Student: The target is a YncE family protein, possibly just one domain of it, and the site lies mostly along its strands. The binder is a nanobody, numbered sequentially rather than by an antibody scheme.

Target: MIFYNAALKHLYVAVGNPGVIDIFDTEKLECIETVTTEAGAHTLAFDPSQNKVYAFLPQSHRAAAFIDQN

Starting nanobody: QVQLQESGGGLVQAGGSLRLSCAASGRTRGLSLTGWFRQAPGKEREFVAAILRPGDTTKYVDSVKGRFTISRDNSKNTVYLEMNSLKPEDTAVYYCGANELEFEEFDSESDFLYWGQGTQVTVSS

Co-folded model of the target and the binder:
């Protein structure tokens, strides 16, 4: 699953194997950060008002989040 | 690729105080969960204290409430554990653990993905 944050020019990519969210800088077209989640974590939600990225963690059966910034 | 380094351990007499530091380096775009665990010889590692974003909510094991205070300095990317009124039973190796993810509360030690190497605290009677 993928979401674009136009305010920060960041692309969030959930990768279920190995279980990460990659953050891409869309101006440089490069991955600037990788956030560890869980294997099988494919789903995202994005709240632009807080720059907050939600992920569902399928192994621990709960939601988790992080706040992005430049 | 977060790296954690504990410091501030040492030998102290009962009733004394120490401040432990956990400095984060690498890609440190905001650790949201940071905590301290301790392991005494022959015992399992036990939870001591944690600080969570948002709002710097704190949680403590009952045996340290009122004596230990966890805090964060965002300008230095460092979490502190102020330990006052130390007792011989506080003797242990203290480990800093962390996660980049926010949880409403952490469930267990497995929620801490990054760990420091530990710092020894010895409280003599």
């Amino acid at each position: 699953m993928i979401f674009y944050n136009a305010a920060l020019k960041h692309l969030y990519v959930a990768v279920g194997n190995p279980g990460v969210i990659d953050i891409f800088d869309t101006e440089k077209l490069e991955c600037i950060e990788t956030v560890t989640t869980e294997a099988g974590a494919h789903t995202l939600a994005f709240d632009p008002s807080q720059n907050k990225v939600y992920a569902f963690l399928p192994q621990s059966h709960r939601a988790a989040a992080f706040i992005d910034q430049n | 690729q977060v790296q954690l380094q504990e410091s501030g351990g040492g030998l102290v007499q009962a009733g004394g105080s120490l401040r432990l530091s956990c400095a984060a380096s690498g890609r440190t775009r905001g650790l949201s969960l940071t905590g301290w665990f301790r392991q005494a010889p022959g015992k399992e590692r036990e939870f001591v204290a944690a600080i969570l974003r948002p709002g710097d909510t704190t949680k403590y094991v009952d045996s340290v409430k009122g004596r230990f205070t966890i805090s964060r300095d965002n300008s230095k990317n460092t979490v502190y554990l102020e330990m006052n009124s130390l007792k011989p039973e506080d003797t242990a190796v203290y480990y800093c653990g962390a996660n980049e993810l926010e949880f409403e509360e952490f469930d267990s030690e497995s929620d801490f993905l990054y760990w420091g190497q530990g710092t020894q605290v010895t409280v003599s009677s």

Tutor: Every structure and outcome here is predicted, and none comes from measurement.

Student: Would Y to F at position 114 hurt how the nanobody sticks?

Tutor: No, the prediction shows no real effect. This CDR3 tyrosine only grazes target T36, so little seems lost when phenylalanine makes no lasting contact. The starting design remains our template, the best so far, on which each swap is made.

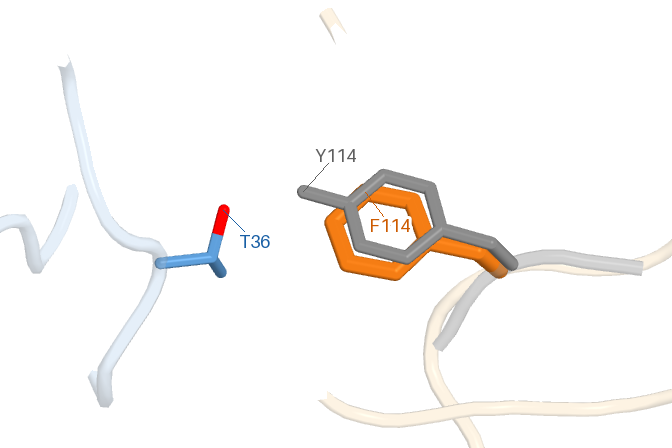
Y to F at position 114 near target T36, with the old side chain gray, the new one orange and the target's residues blue. Each close-up shows one of several predicted models, with close polar atoms joined by dashes; the text counts only contacts that most of the models share.

Student: Where does Y to L at position 114 land relative to the template?

Tutor: Below it, as modelled. The leucine design cannot be placed reliably. Since phenylalanine is tolerated, the aromatic ring may matter, perhaps by supporting the loop.

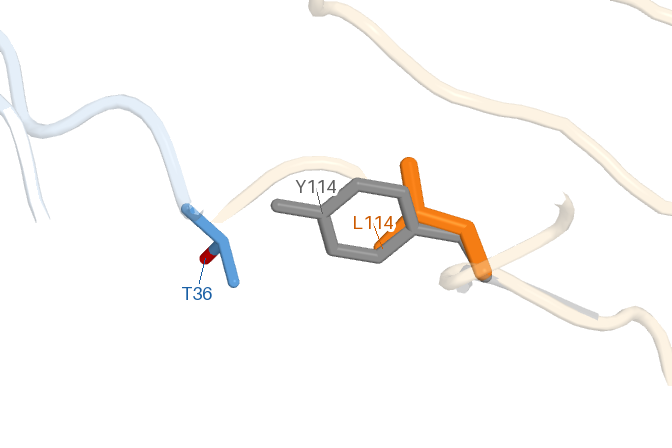
Y to L at position 114, laid onto the earlier design's pose beside target T36.

Student: How does L to Y at position 101 affect the thermodynamic favourability of binding?

Tutor: It is predicted to go down. In CDR3, L101 rests against target V35 and A64, whereas tyrosine leaves the pose uncertain. That hydrophobic patch may not accommodate a larger ring with a polar tip.

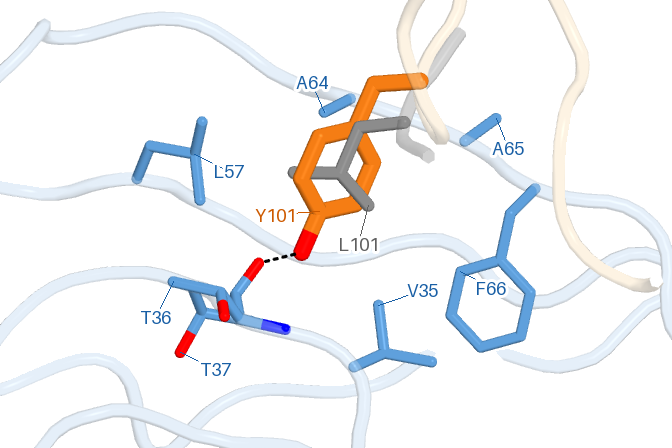
L to Y at position 101, with target V35, L57, A64 and F66.

Student: Does D to L at position 107 impair binding?

Tutor: No, predicted binding is intact. CDR3 loses a salt bridge to target R62, but new contacts elsewhere may compensate, including a bridge from binder E104 to target K52. The template stays.

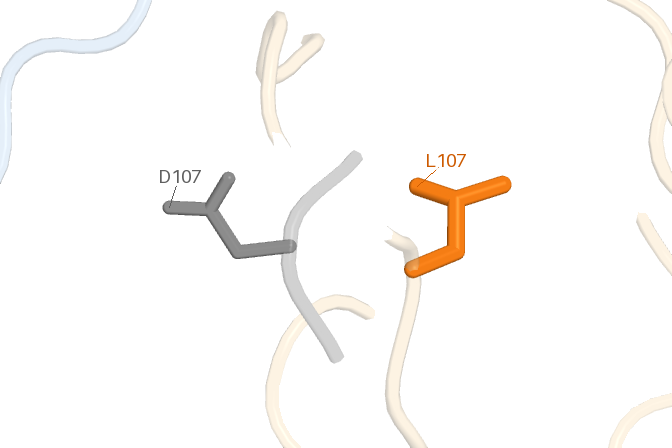
D to L at position 107, with the old binder laid onto the new pose and no target residue close enough to draw.

Student: Would S to Q at position 32 strengthen the grip?

Tutor: Yes, it is predicted to. The CDR1 serine has no stable partner, while the longer glutamine lies against target F66 and hydrogen-bonds to the backbone of target I67. That reach plausibly helps, though other contacts shift too: binder P54 meets I67, and binder D107 loses its salt bridge. This becomes the template.

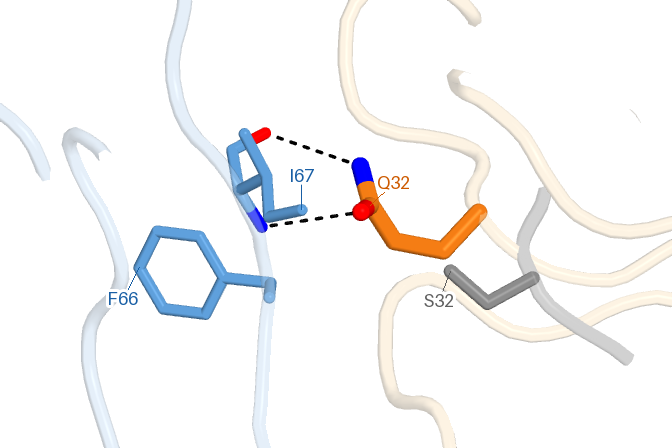
S to Q at position 32, with target F66 and I67.

Student: Would Q to F at position 32 hurt?

Tutor: Yes, it's predicted to hurt badly, and no dependable pose emerges. Phenylalanine's side chain cannot hydrogen-bond to target I67, and it may be too bulky beside target F66.

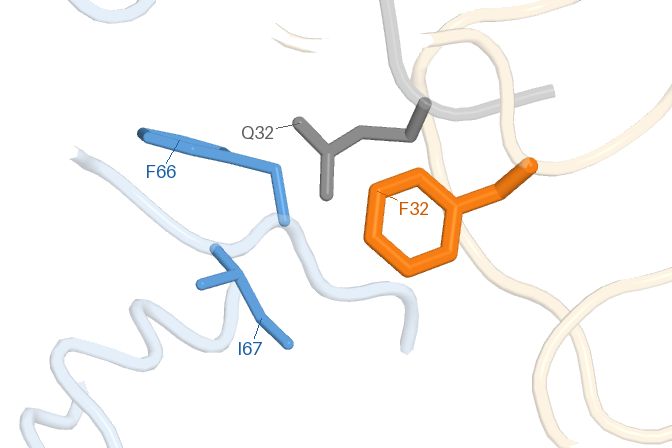
Q to F at position 32, beside target F66 and I67.

Student: Where does R to L at position 29 land?

Tutor: Below the template in predicted binding. In CDR1, R29 forms salt bridges with target E33 and D68 and a hydrogen bond to the backbone of target Q69. Leucine merely touches target I23 and E33, apparently a poor trade in these acidic surroundings.

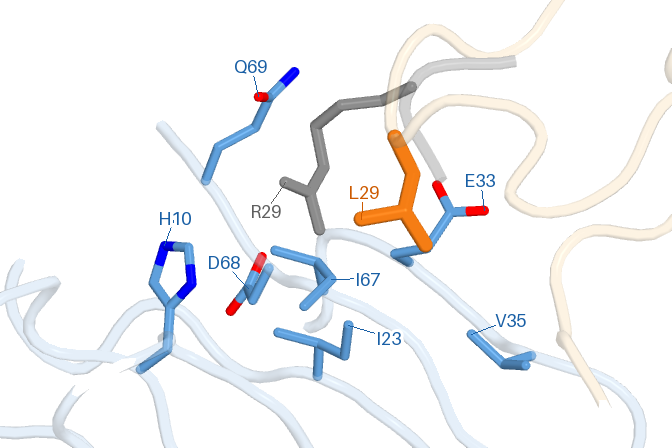
R to L at position 29, with target I23, E33, D68 and Q69.

Student: What does F to R at position 103 do to the favourability of binding?

Tutor: It falls sharply in the prediction. This CDR3 ring nestles against target L57, R62 and A64, while the arginine design has no trustworthy pose. A positive charge probably suits neither the hydrophobic surface nor R62.

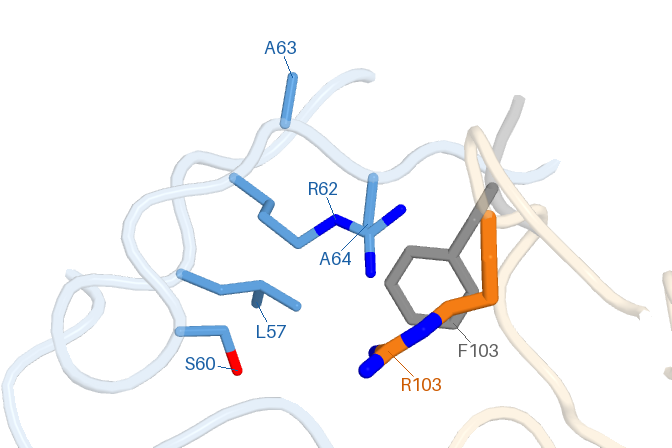
F to R at position 103, with target L57, R62 and A64.

Student: Does E to Y at position 102 impair binding?

Tutor: No, it improves modelled binding. Both residues contact target A65 and pair with it through a backbone hydrogen bond. Tyrosine trades the salt bridge to target K52 for a hydrogen bond and adds packing against target F66, a likely source of the gain. Nearby in CDR3, E100 gains a hydrogen bond to target T36's backbone. This design is the new template.

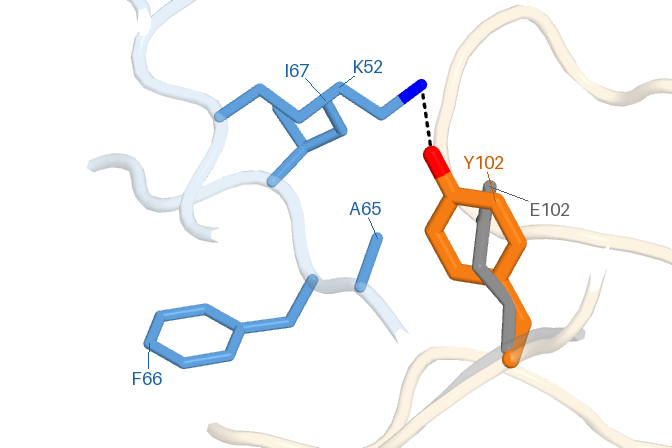
E to Y at position 102, with target K52, A65 and F66.

Student: Would Y to I at position 102 strengthen the grip?

Tutor: No, the computed grip weakens. Isoleucine keeps the contacts with target A65 but loses target K52 and F66, suggesting that hydrophobicity alone cannot replace tyrosine's long ring and hydroxyl.

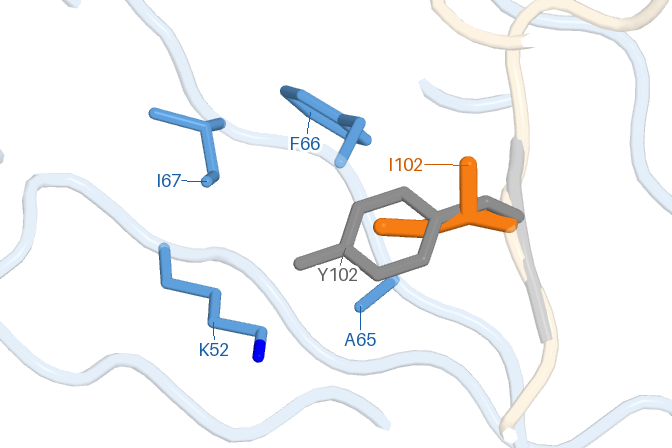
Y to I at position 102, beside target K52, A65 and F66.

Student: Would F to N at position 103 hurt how it sticks?

Tutor: Yes, it's predicted to hurt. In this template phenylalanine covers target L57, R62, A63 and A64, whereas asparagine only brushes R62 and A63. Binder L101 also loses L57. A small polar residue seems unable to fill the patch.

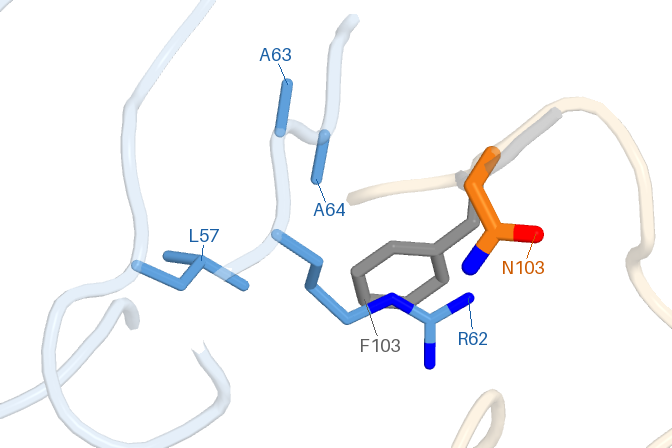
F to N at position 103, with target L57, R62, A63 and A64.

Student: Where does E to Q at position 100 land?

Tutor: Above the template, by prediction, and it is carried forward. Glutamine keeps the contact with target V35 and the bond to target T36's backbone, and adds hydrogen bonds to target E33 and the backbone of target T34. Its neutral amide can donate hydrogen bonds, which probably suits E33 better than another negative charge does.

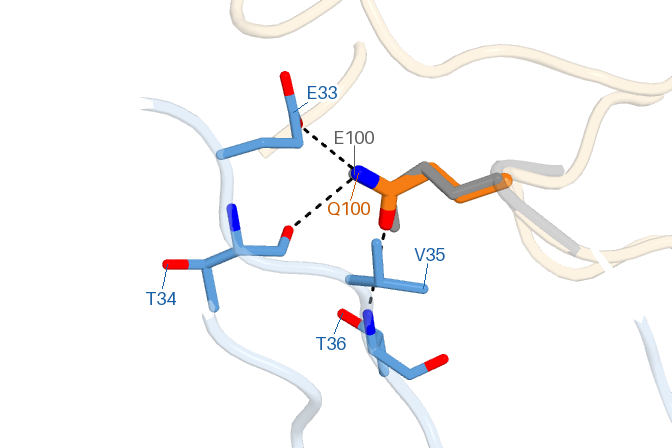
E to Q at position 100, with target E33, T34, V35 and T36.

Student: How is the favourability of binding affected by P to I at position 54?

Tutor: It is essentially unchanged in the prediction. Either residue at this CDR2 position leans on target I67. Binder R53 gains a hydrogen bond to that residue's backbone without evident benefit, so the template keeps proline.

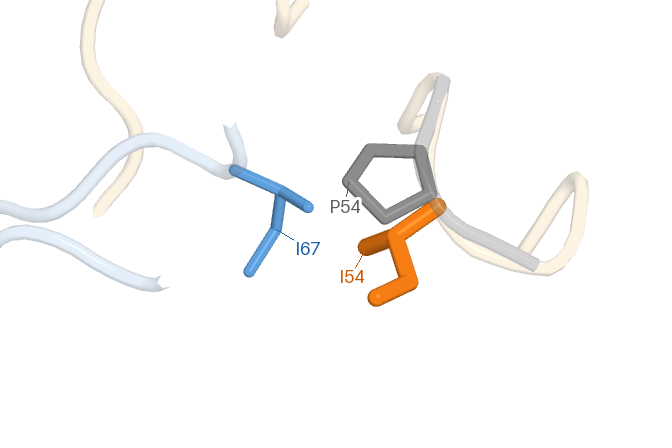
P to I at position 54, beside target I67.

Student: Does S to R at position 108 impair binding?

Tutor: No, binding is expected to stay about level. The CDR3 serine has no lasting contact, and arginine sits near the like-charged target R62. The contacts don't explain why that is tolerated. The template is unchanged.

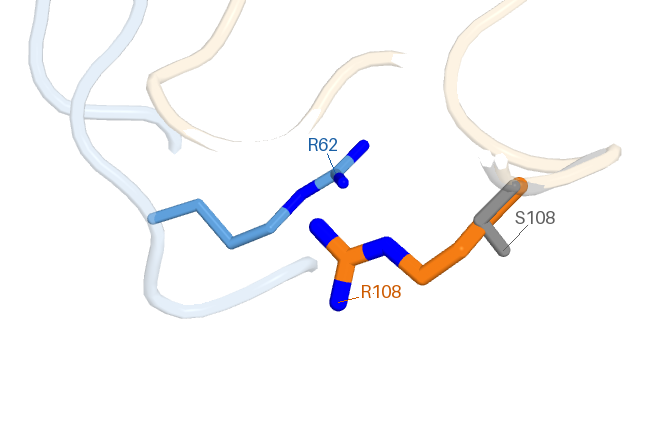
S to R at position 108, near target R62.

Student: Would F to R at position 103 strengthen the grip of the current template?

Tutor: No, the predicted grip is again far weaker. Arginine touches target R62 and A64 but gives up the ring's contacts with target L57 and A63, and it puts positive charge beside R62. Repulsion may compound the lost packing, which would fit asparagine's smaller penalty.

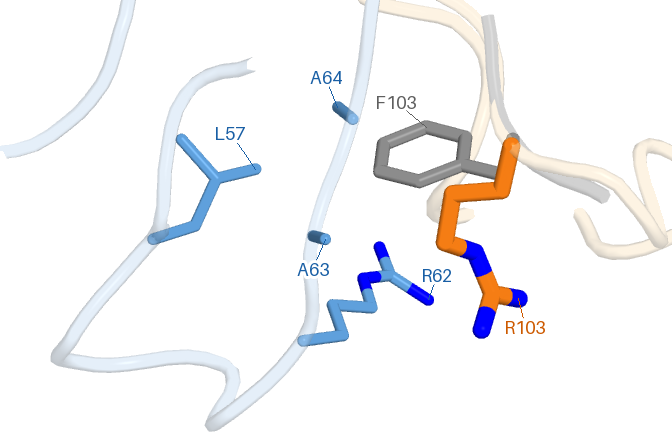
F to R at position 103, among target L57, R62, A63 and A64.

Student: Would L to D at position 113 hurt?

Tutor: Yes, it's expected to. This CDR3 leucine sits against target T36, while aspartate finds no stable partner. Binder Y114 also loses a hydrogen bond it now makes to T36, and binder L101 slips off target L57, so leucine may help seat the loop.

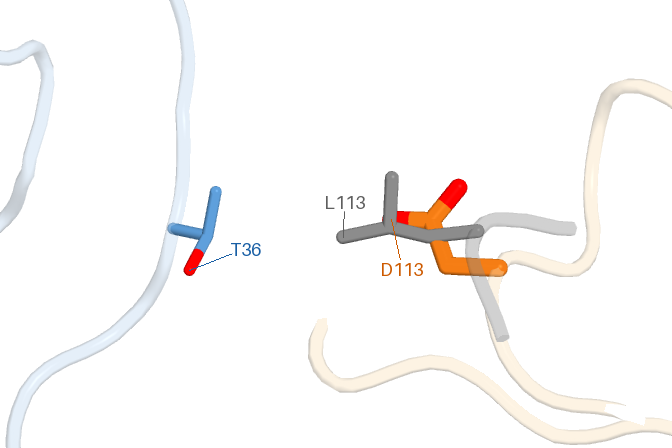
L to D at position 113, beside target T36.

Student: Where does E to Y at position 105 land?

Tutor: On par with the template, as computed, so it isn't kept. The CDR3 glutamate only skims target R62 and tyrosine makes no consistent contact, suggesting a peripheral position.

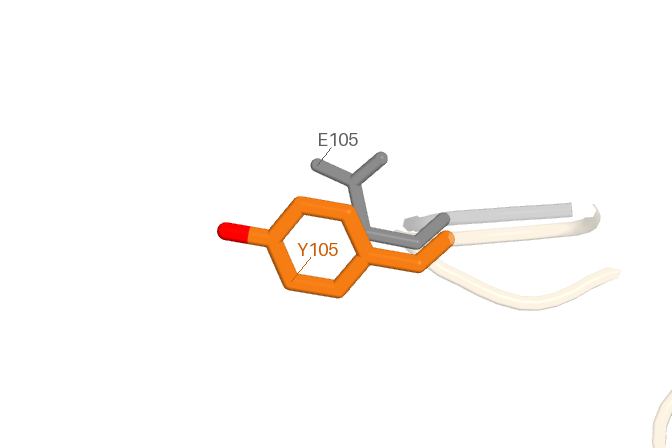
E to Y at position 105, with no target residue close enough to draw.

Student: Which design is best overall?

Tutor: The one combining S to Q at position 32, E to Q at position 100 and E to Y at position 102. Its predicted binding is far better than the starting design's, and its interface is modelled with confidence.

Its sequence: QVQLQESGGGLVQAGGSLRLSCAASGRTRGLQLTGWFRQAPGKEREFVAAILRPGDTTKYVDSVKGRFTISRDNSKNTVYLEMNSLKPEDTAVYYCGANQLYFEEFDSESDFLYWGQGTQVTVSS

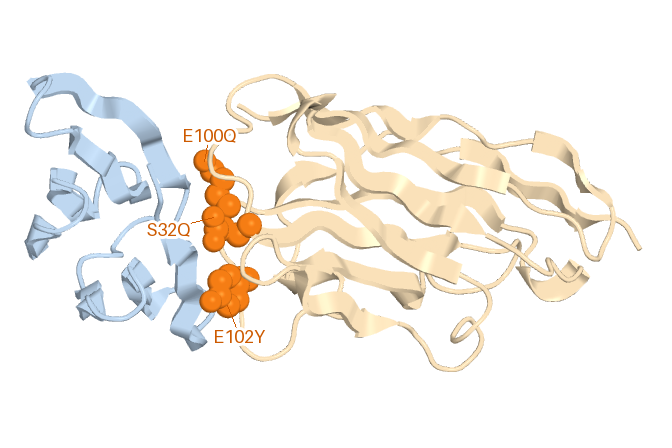
The whole final complex, with the target pale blue, the binder pale orange and the side chains that differ from the start as orange spheres.

Student: So what does this target want from a binder?

Tutor: The predictions favor a CDR3 that combines hydrogen bonds with hydrophobic packing along the strands. That means a neutral amide at 100 for target E33, T34 and T36, leucine at 101 against target V35 and A64, tyrosine at 102 over target A65 and F66, and phenylalanine at 103 across target L57, R62 and A64. Leucine at 113 against target T36 and an aromatic ring at 114 appear to support them. In CDR1, they favor arginine at 29 facing target E33, and glutamine at 32 reaching target F66 and I67.

Binder positions 54, 105, 107 and 108 tolerate the swaps tried. The predictions argue against bulky rings at 32 or 101, leucine at 29 or 114, isoleucine at 102, aspartate at 113, and asparagine or especially arginine at 103.